Side chains at a minibinder interface with aspartyl-tRNA amidotransferase

A phenylalanine is the only aromatic residue in an otherwise charge-rich, largely helical site on our target, the aspartyl-tRNA amidotransferase of Candidatus Magasanikbacteria (the sequence may be a single domain). An 87-residue minibinder lays two helices across this site. All structures and binding outcomes here are computed, not measured.

Target: MSIRNDSKIMSLKVILLEDQKAAMKARDSEKLSVLRMLASEIKNKEIDAKQELDDSAIIKVIGSQVKKLKDALQDFVSAGRSDLQEQTQKEIEILNAYLPEQMSEEKLRELVMNIIAEVSANGKEDFPKVMGLAMQRTQGVADGNQVKEIVMQLLET

Starting binder: SKIEELKEILEELYDLLAEAIKAKKRLQKIMDKGYEAFEGDEEKLEELWEISSDAEGKMFKLTIGIKVLIVMVRREIDKLEEEEAEQ

A model of the two together, with the target as the first chain:
Amino acid sequence: MSIRNDSKIMSLKVILLEDQKAAMKARDSEKLSVLRMLASEIKNKEIDAKQELDDSAIIKVIGSQVKKLKDALQDFVSAGRSDLQEQTQKEIEILNAYLPEQMSEEKLRELVMNIIAEVSANGKEDFPKVMGLAMQRTQGVADGNQVKEIVMQLLET
Amino acid sequence: SKIEELKEILEELYDLLAEAIKAKKRLQKIMDKGYEAFEGDEEKLEELWEISSDAEGKMFKLTIGIKVLIVMVRREIDKLEEEEAEQ
């Protein structure tokens, strides 16, 4: 383990703390509020686990909050609550900035089509090869079930 | 009916959410004044930062909890309405 690599690879926890301080100085109250919520969630989980969370665990915490907010956003849209819709969308956008960029379905389809062409895949027998490369190239930026569904669709002709 | 009771609860949850959001925003404004009032006192500013961050974080978590409750109640209403329509 190299202690001297800290300046080149800041942990997500440090990034969140620095951004929290920056949001306060900028008077960005919505971002500050979201980051304080994350700090509270991370603190609680570290107490329960009796150890510090690594970046992977923090990403899971953020993803859990995003899922809750996305579920609520759908309800606010259906209920015609434009004020809550706009607020919730902003909260989701702030949180998404700390997740690995999630690939849109359109970009994911393009990536999978490129892989299929790259390896000259012709059908379902090539699924493991295409799926393996797709998972490798989307690690952390796409939902594995979504990748699987798209690979199946594009190999199914 | 159960559907009517749940719809009333849903309306109350929306009202509660609005109140929680207003309270959270009010706390933020109060803490901004606190940071100005303690300018130059690094020990007090650090203490204020820790306490206010914890308090605001918990208030934000409350708003998320209320949003989750809203989703749960609405999904139950939809389920019950779908069951009535199929009979």

Edits always refer to the binder, and target residues are labelled as such. Each mutant is made from, and compared with, the parent, the best design so far.

1. D32W changes a first-helix aspartate that has no steady contact with the target. Set against the parent, the mutant is predicted to bind tighter. W32 packs on target M24 and R27, so the broad indole probably covers surface that a short carboxylate leaves bare. D32W is carried forward.

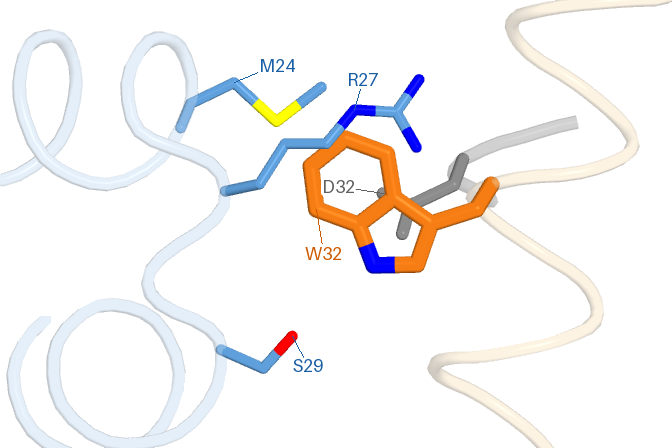
D32W beside target M24, R27 and S29, with the old side chain gray, the new one orange and target residues blue. Only one of the repeated predictions is pictured each time, with dashes for its possible hydrogen bonds; the text follows the consensus of the predictions, so the two can differ.

2. In Q28N/W49Q/S53Y, Q28 starts out hydrogen-bonded to the backbone of target S29. On the second helix, W49 packs on target Q20 and M24, while S53 bonds to target Q20 and lies against target R36. What these edits do is reduce predicted binding. N28 and Y53 keep the same partners, but Q49 touches only target M24. Losing the large ring is a plausible cause, though no edit is isolated.

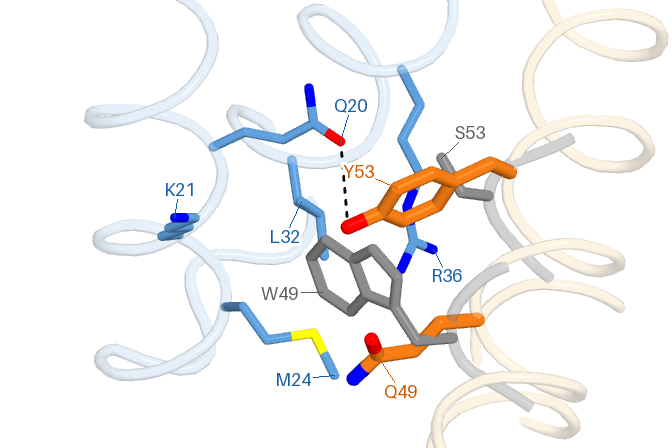
W49Q and S53Y with target Q20, K21, M24, L32 and R36.

3. G34L/S53T alters a glycine with no steady target contact and the serine between target Q20 and R36. As far as modelled binding goes, the pair is beneficial. L34 still makes no steady contact and T53 keeps the serine's partners, so the contacts do not explain the gain. Leucine may steady the helix, or threonine's methyl may improve the fit. Both edits join D32W in the parent.

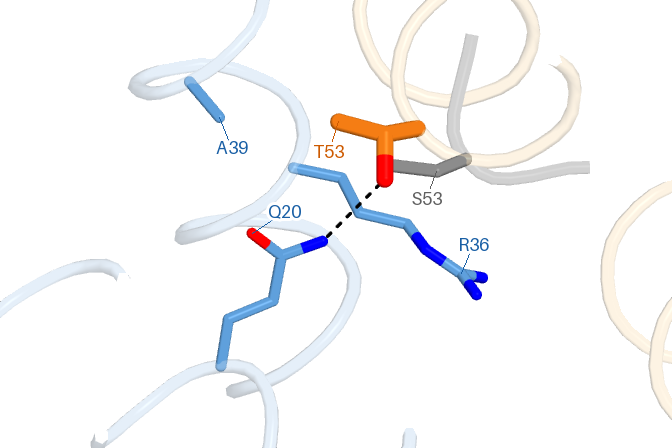
S53T with target Q20, R36 and A39.

4. K24A/F60L/K67I begins with K24, which hydrogen-bonds to target S33, and F60, which packs on target S33, V34, M37 and E91. K67 lies on target A72 and F76, bonds to target T88 and forms a salt bridge with target E91. The combination is predicted to strongly disfavor complex formation. A24 loses contact, L60 retains only target S33 and M37, and I67 merely grazes the surface. Weakening several neighboring contacts at once may be the problem.

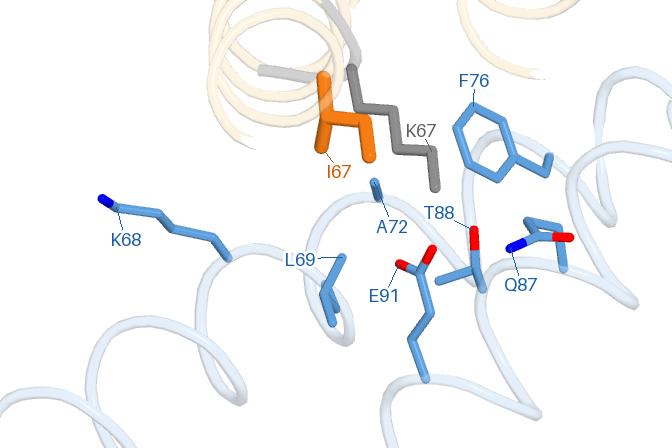
K67I with target K68, L69, A72, F76, Q87, T88 and E91.

5. In L17R/I21F/E56K, the original L17 packs on target L84, and I21 brushes target L84 and Q87. E56 hydrogen-bonds to target S33 and pairs with target R36. For this binder, the edits greatly hinder predicted binding. No reliable pose emerges, so new contacts cannot be read. Chemistry suggests two liabilities: a charge against target L84, and a lysine facing target R36.

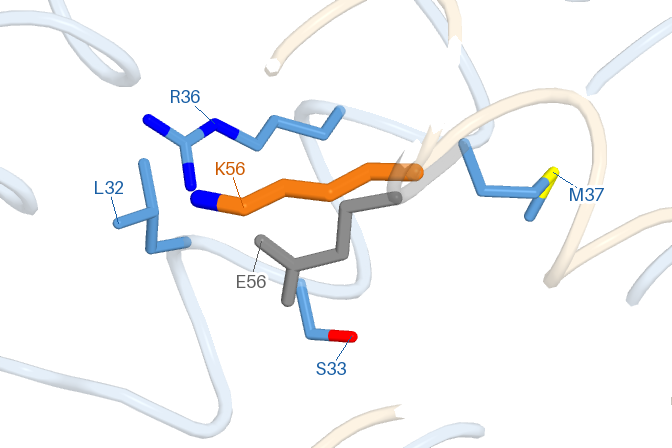
E56K, with the mutant laid onto the earlier design's pose, near target L32, S33, R36 and M37.

6. F60Y adds a hydroxyl to the ring resting on target S33, V34, M37 and E91. Compared with the parent, this mutant is expected to bind more weakly. Y60 keeps the packing and even gains a hydrogen bond to target E91. Perhaps that bond does not repay the cost of stripping water from the hydroxyl in a partly nonpolar spot.

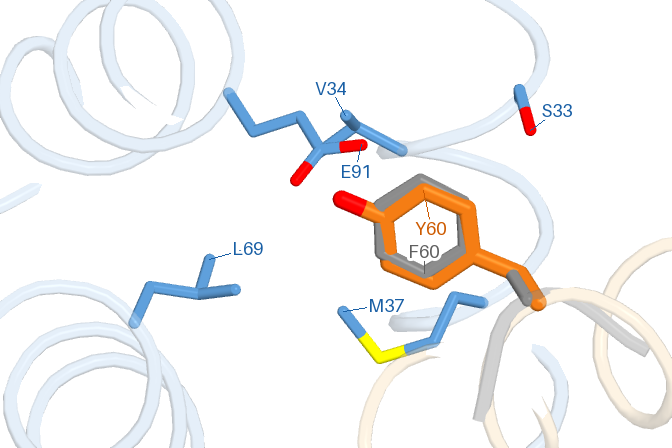
F60Y with target S33, V34, M37, L69 and E91.

7. F60V/K67I replaces that same ring and the lysine that reaches target A72, F76, T88 and E91. The computed effect is to reduce binding. V60 touches only target S33 and M37, while I67 packs on target F76 and has no polar partners. Valine may be too short to fill the ring's place, although this mutant alone cannot separate the edits.

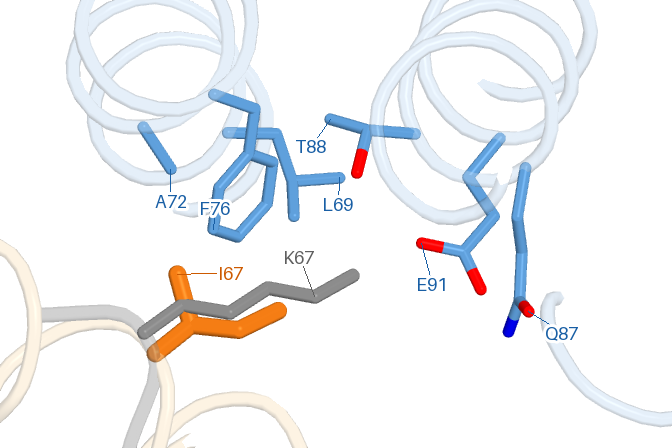
K67I with target L69, A72, F76, Q87, T88 and E91.

8. I21F/K24E changes the isoleucine that skims target L84 and Q87 and the lysine bonded to target S33. For predicted binding, the pair is roughly neutral, and the parent stays. F21 packs on target Q87, and E24 still bonds to target S33, whose hydroxyl can partner either charge. Since I21F is tolerated here, suspicion in mutant 5 shifts toward L17R and E56K.

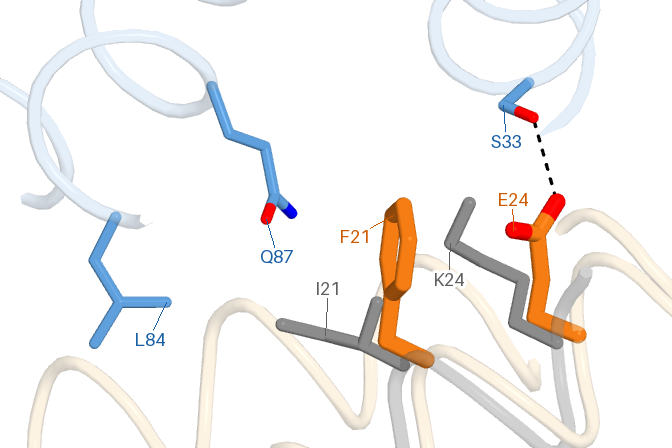
I21F and K24E with target S33, L84 and Q87.

9. K67I, now alone, removes the lysine that packs on target A72 and F76 and binds target T88 and E91. In the model, it leaves complex formation essentially unaffected. I67 makes only glancing contacts, but binder K24 switches from target S33 to target E91, which may compensate. This points to F60V, alone or in combination, in mutant 7. It also suggests a problem for mutant 4, where A24 could offer no such backup.

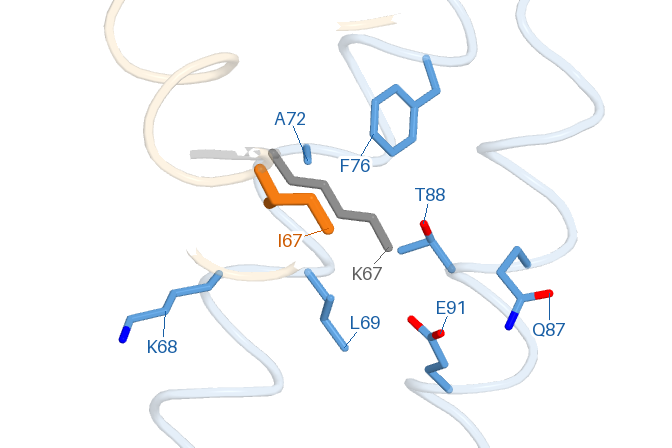
K67I with target K68, L69, A72, F76, Q87, T88 and E91.

10. L17K/W32V/D54W replaces the leucine on target L84, the tryptophan on target M24, R27 and L32, and an aspartate that just reaches target S40. These edits severely hinder binding in the prediction. The complex has no dependable pose to inspect. As in mutant 5, position 17 receives a positive charge, but losing W32 or adding bulk at 54 could also contribute.

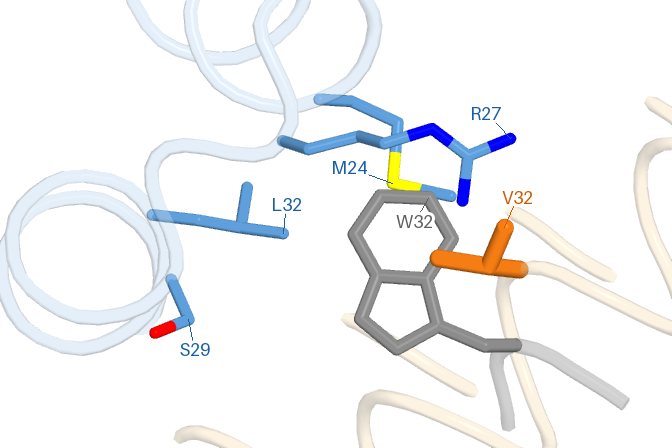
W32V with target M24, R27, S29 and L32.

11. L17A/E56S/K67M removes the leucine on target L84, the glutamate on target S33 and R36, and the lysine spanning target F76 and E91. Mutant and parent are predicted to bind about the same. A17 still touches target L84, S56 rests on target R36, and M67 packs on target L69, A72 and F76. Both salt bridges appear dispensable here, and position 17 can evidently be small and nonpolar.

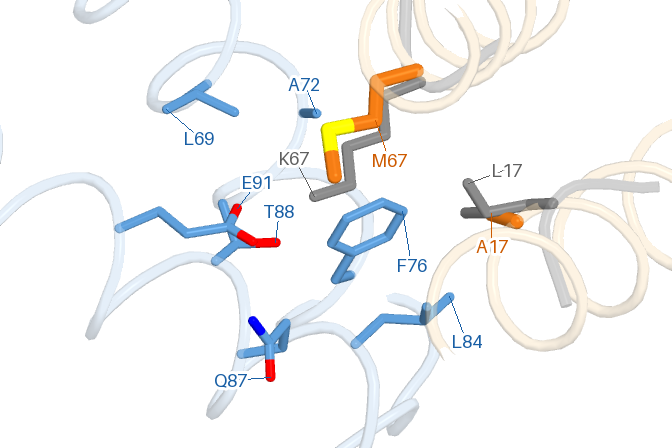
K67M and L17A with target L69, A72, F76, L84, Q87, T88 and E91.

12. In E36D/T53Q/K67H, E36 initially pairs with target R27, T53 contacts target Q20 and R36, and K67 again lies between target F76 and E91. Together the edits leave modelled binding much as it was. D36 and Q53 keep their partners, H67 packs on target L69, A72 and F76, and binder K24 takes over target E91. The same jobs seem to be done by different side chains.

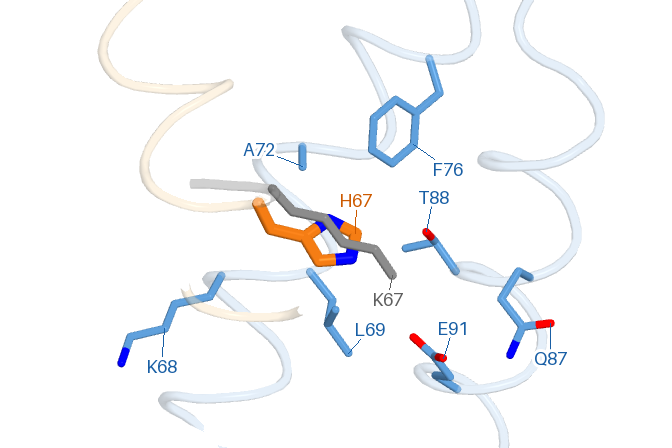
K67H with target K68, L69, A72, F76, Q87, T88 and E91.

13. Q28D replaces the glutamine bonded to the backbone of target S29. As far as computed binding goes, the edit is about neutral. D28 forms a salt bridge with target R36 instead, while binder E56 lets go of target S33. The gains and losses probably cancel.

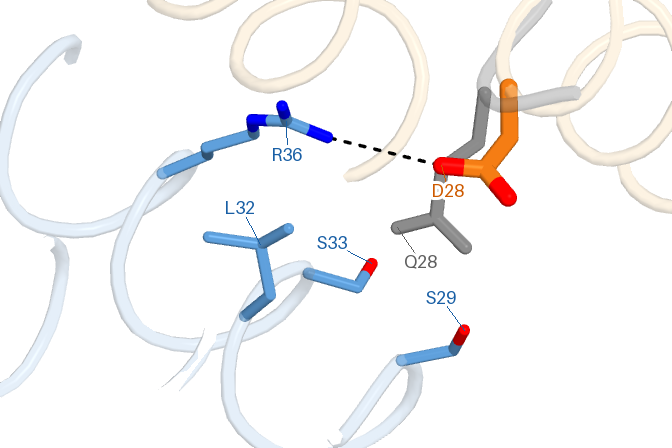
Q28D with target S29, L32, S33 and R36.

14. L17I/E56A/F60L acts on the leucine at target L84, the glutamate at target S33 and R36, and the ring over target S33, V34, M37 and E91. Complex formation is expected to be largely unaffected. I17 keeps target L84, A56 hardly reaches target R36, and L60 packs on target V34 and M37. Leucine can apparently stand in for the ring, so mutant 4 more likely reflects K24A or the combined losses.

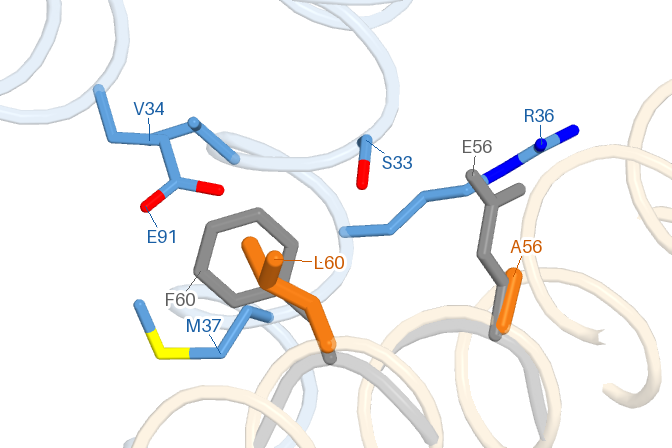
F60L and E56A with target S33, V34, R36, M37 and E91.

15. K61Y replaces a lysine that forms a salt bridge with target E41. For this binder, the edit is predicted to be close to binding-neutral. Y61 packs on target M37 and E41 and hydrogen-bonds to target K68, apparently a fair exchange for the charge pair.

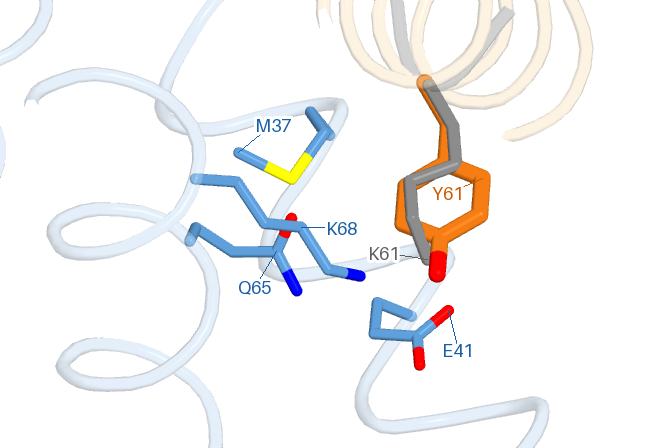
K61Y with target M37, E41, Q65 and K68.

16. W32M/F60Y changes two aromatics, one on target M24, R27 and L32, the other on target S33, V34, M37 and E91. The mutant binds more weakly than the parent in the model. M32 keeps target M24 and R27 but misses target L32, and Y60 again bonds to target E91. F60Y is unfavorable by itself, so we cannot assign a separate cost to methionine.

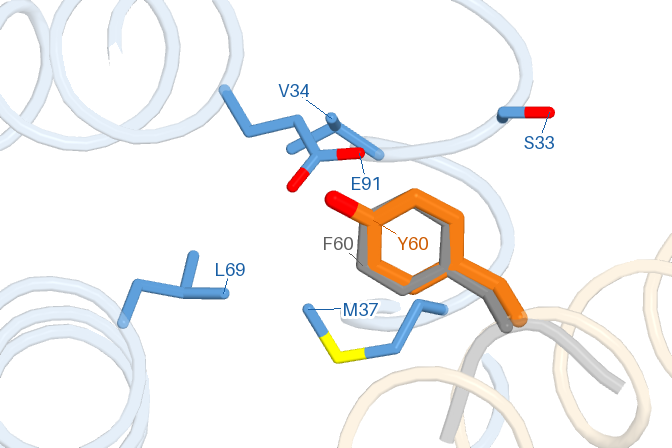
F60Y with target S33, V34, M37, L69 and E91.

17. W32E/W49Y replaces both tryptophans flanking target M24; W32 also covers target R27 and L32, and W49 covers target Q20 and K21. The predicted effect is reduced binding. E32 forms a salt bridge with target R27, while Y49 only skims target L17 and Q20. Neither packs on target M24, and the charge pair probably cannot make up for the uncovered surface.

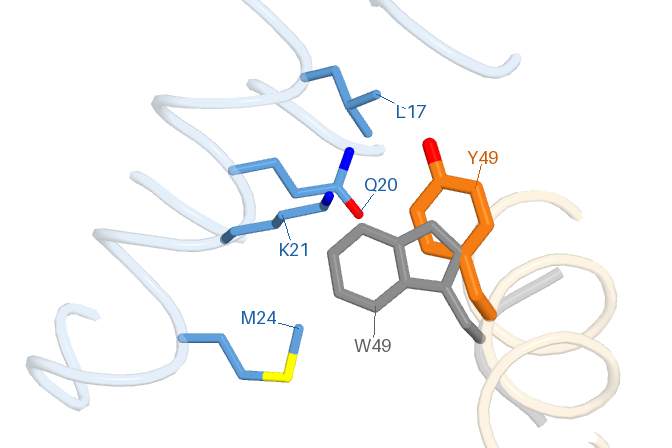
W49Y with target L17, Q20, K21 and M24.

18. In Y14R/D54E/K79R, Y14 begins packed on target F76, R81 and L84, D54 lightly touches target S40, and K79 has no steady partner. For predicted binding, the set is beneficial. R14 forms a salt bridge with target D75 and packs on target A79, R81 and L84, while binder E11 and D15 pair with target R81. E54 and R79 make no steady contact, so Y14R is the likeliest contributor, though it is not isolated. All three edits are kept.

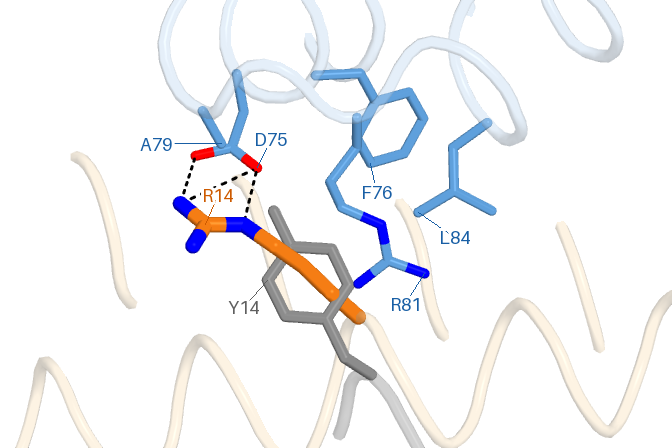
Y14R with target D75, F76, A79, R81 and L84.

The best design is mutant 18, carrying Y14R/D32W/G34L/S53T/D54E/K79R. It has a confidently modelled interface and is predicted to bind far better than the starting binder.

Final binder: SKIEELKEILEELRDLLAEAIKAKKRLQKIMWKLYEAFEGDEEKLEELWEISTEAEGKMFKLTIGIKVLIVMVRREIDRLEEEEAEQ

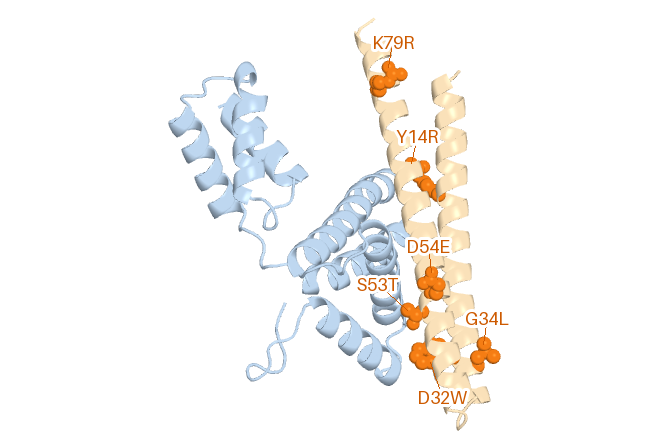
The final complex, with the target pale blue, the binder pale orange and side chains that differ from the start shown as orange spheres.

What does this target want? The predictions favor nonpolar cover at three places: tryptophans at binder 32 and 49 around target M24, phenylalanine or perhaps leucine at 60 over target V34 and M37, and a nonpolar residue at 17 against target L84. W32 has the most direct support for a gain. The best design also places arginine at 14 near target D75, acidic residues at 11 and 15 near target R81, and threonine at 53 between target Q20 and R36.

Positions 28, 56, 61 and 67 are more forgiving, and their polar contacts can often be traded without a predicted gain or loss. Avoid tyrosine at 60. On the weaker evidence of combined edits, also avoid valine at 60, positive charge at 17 or 56, giving up the tryptophans, and trimming 24, 60 and 67 together.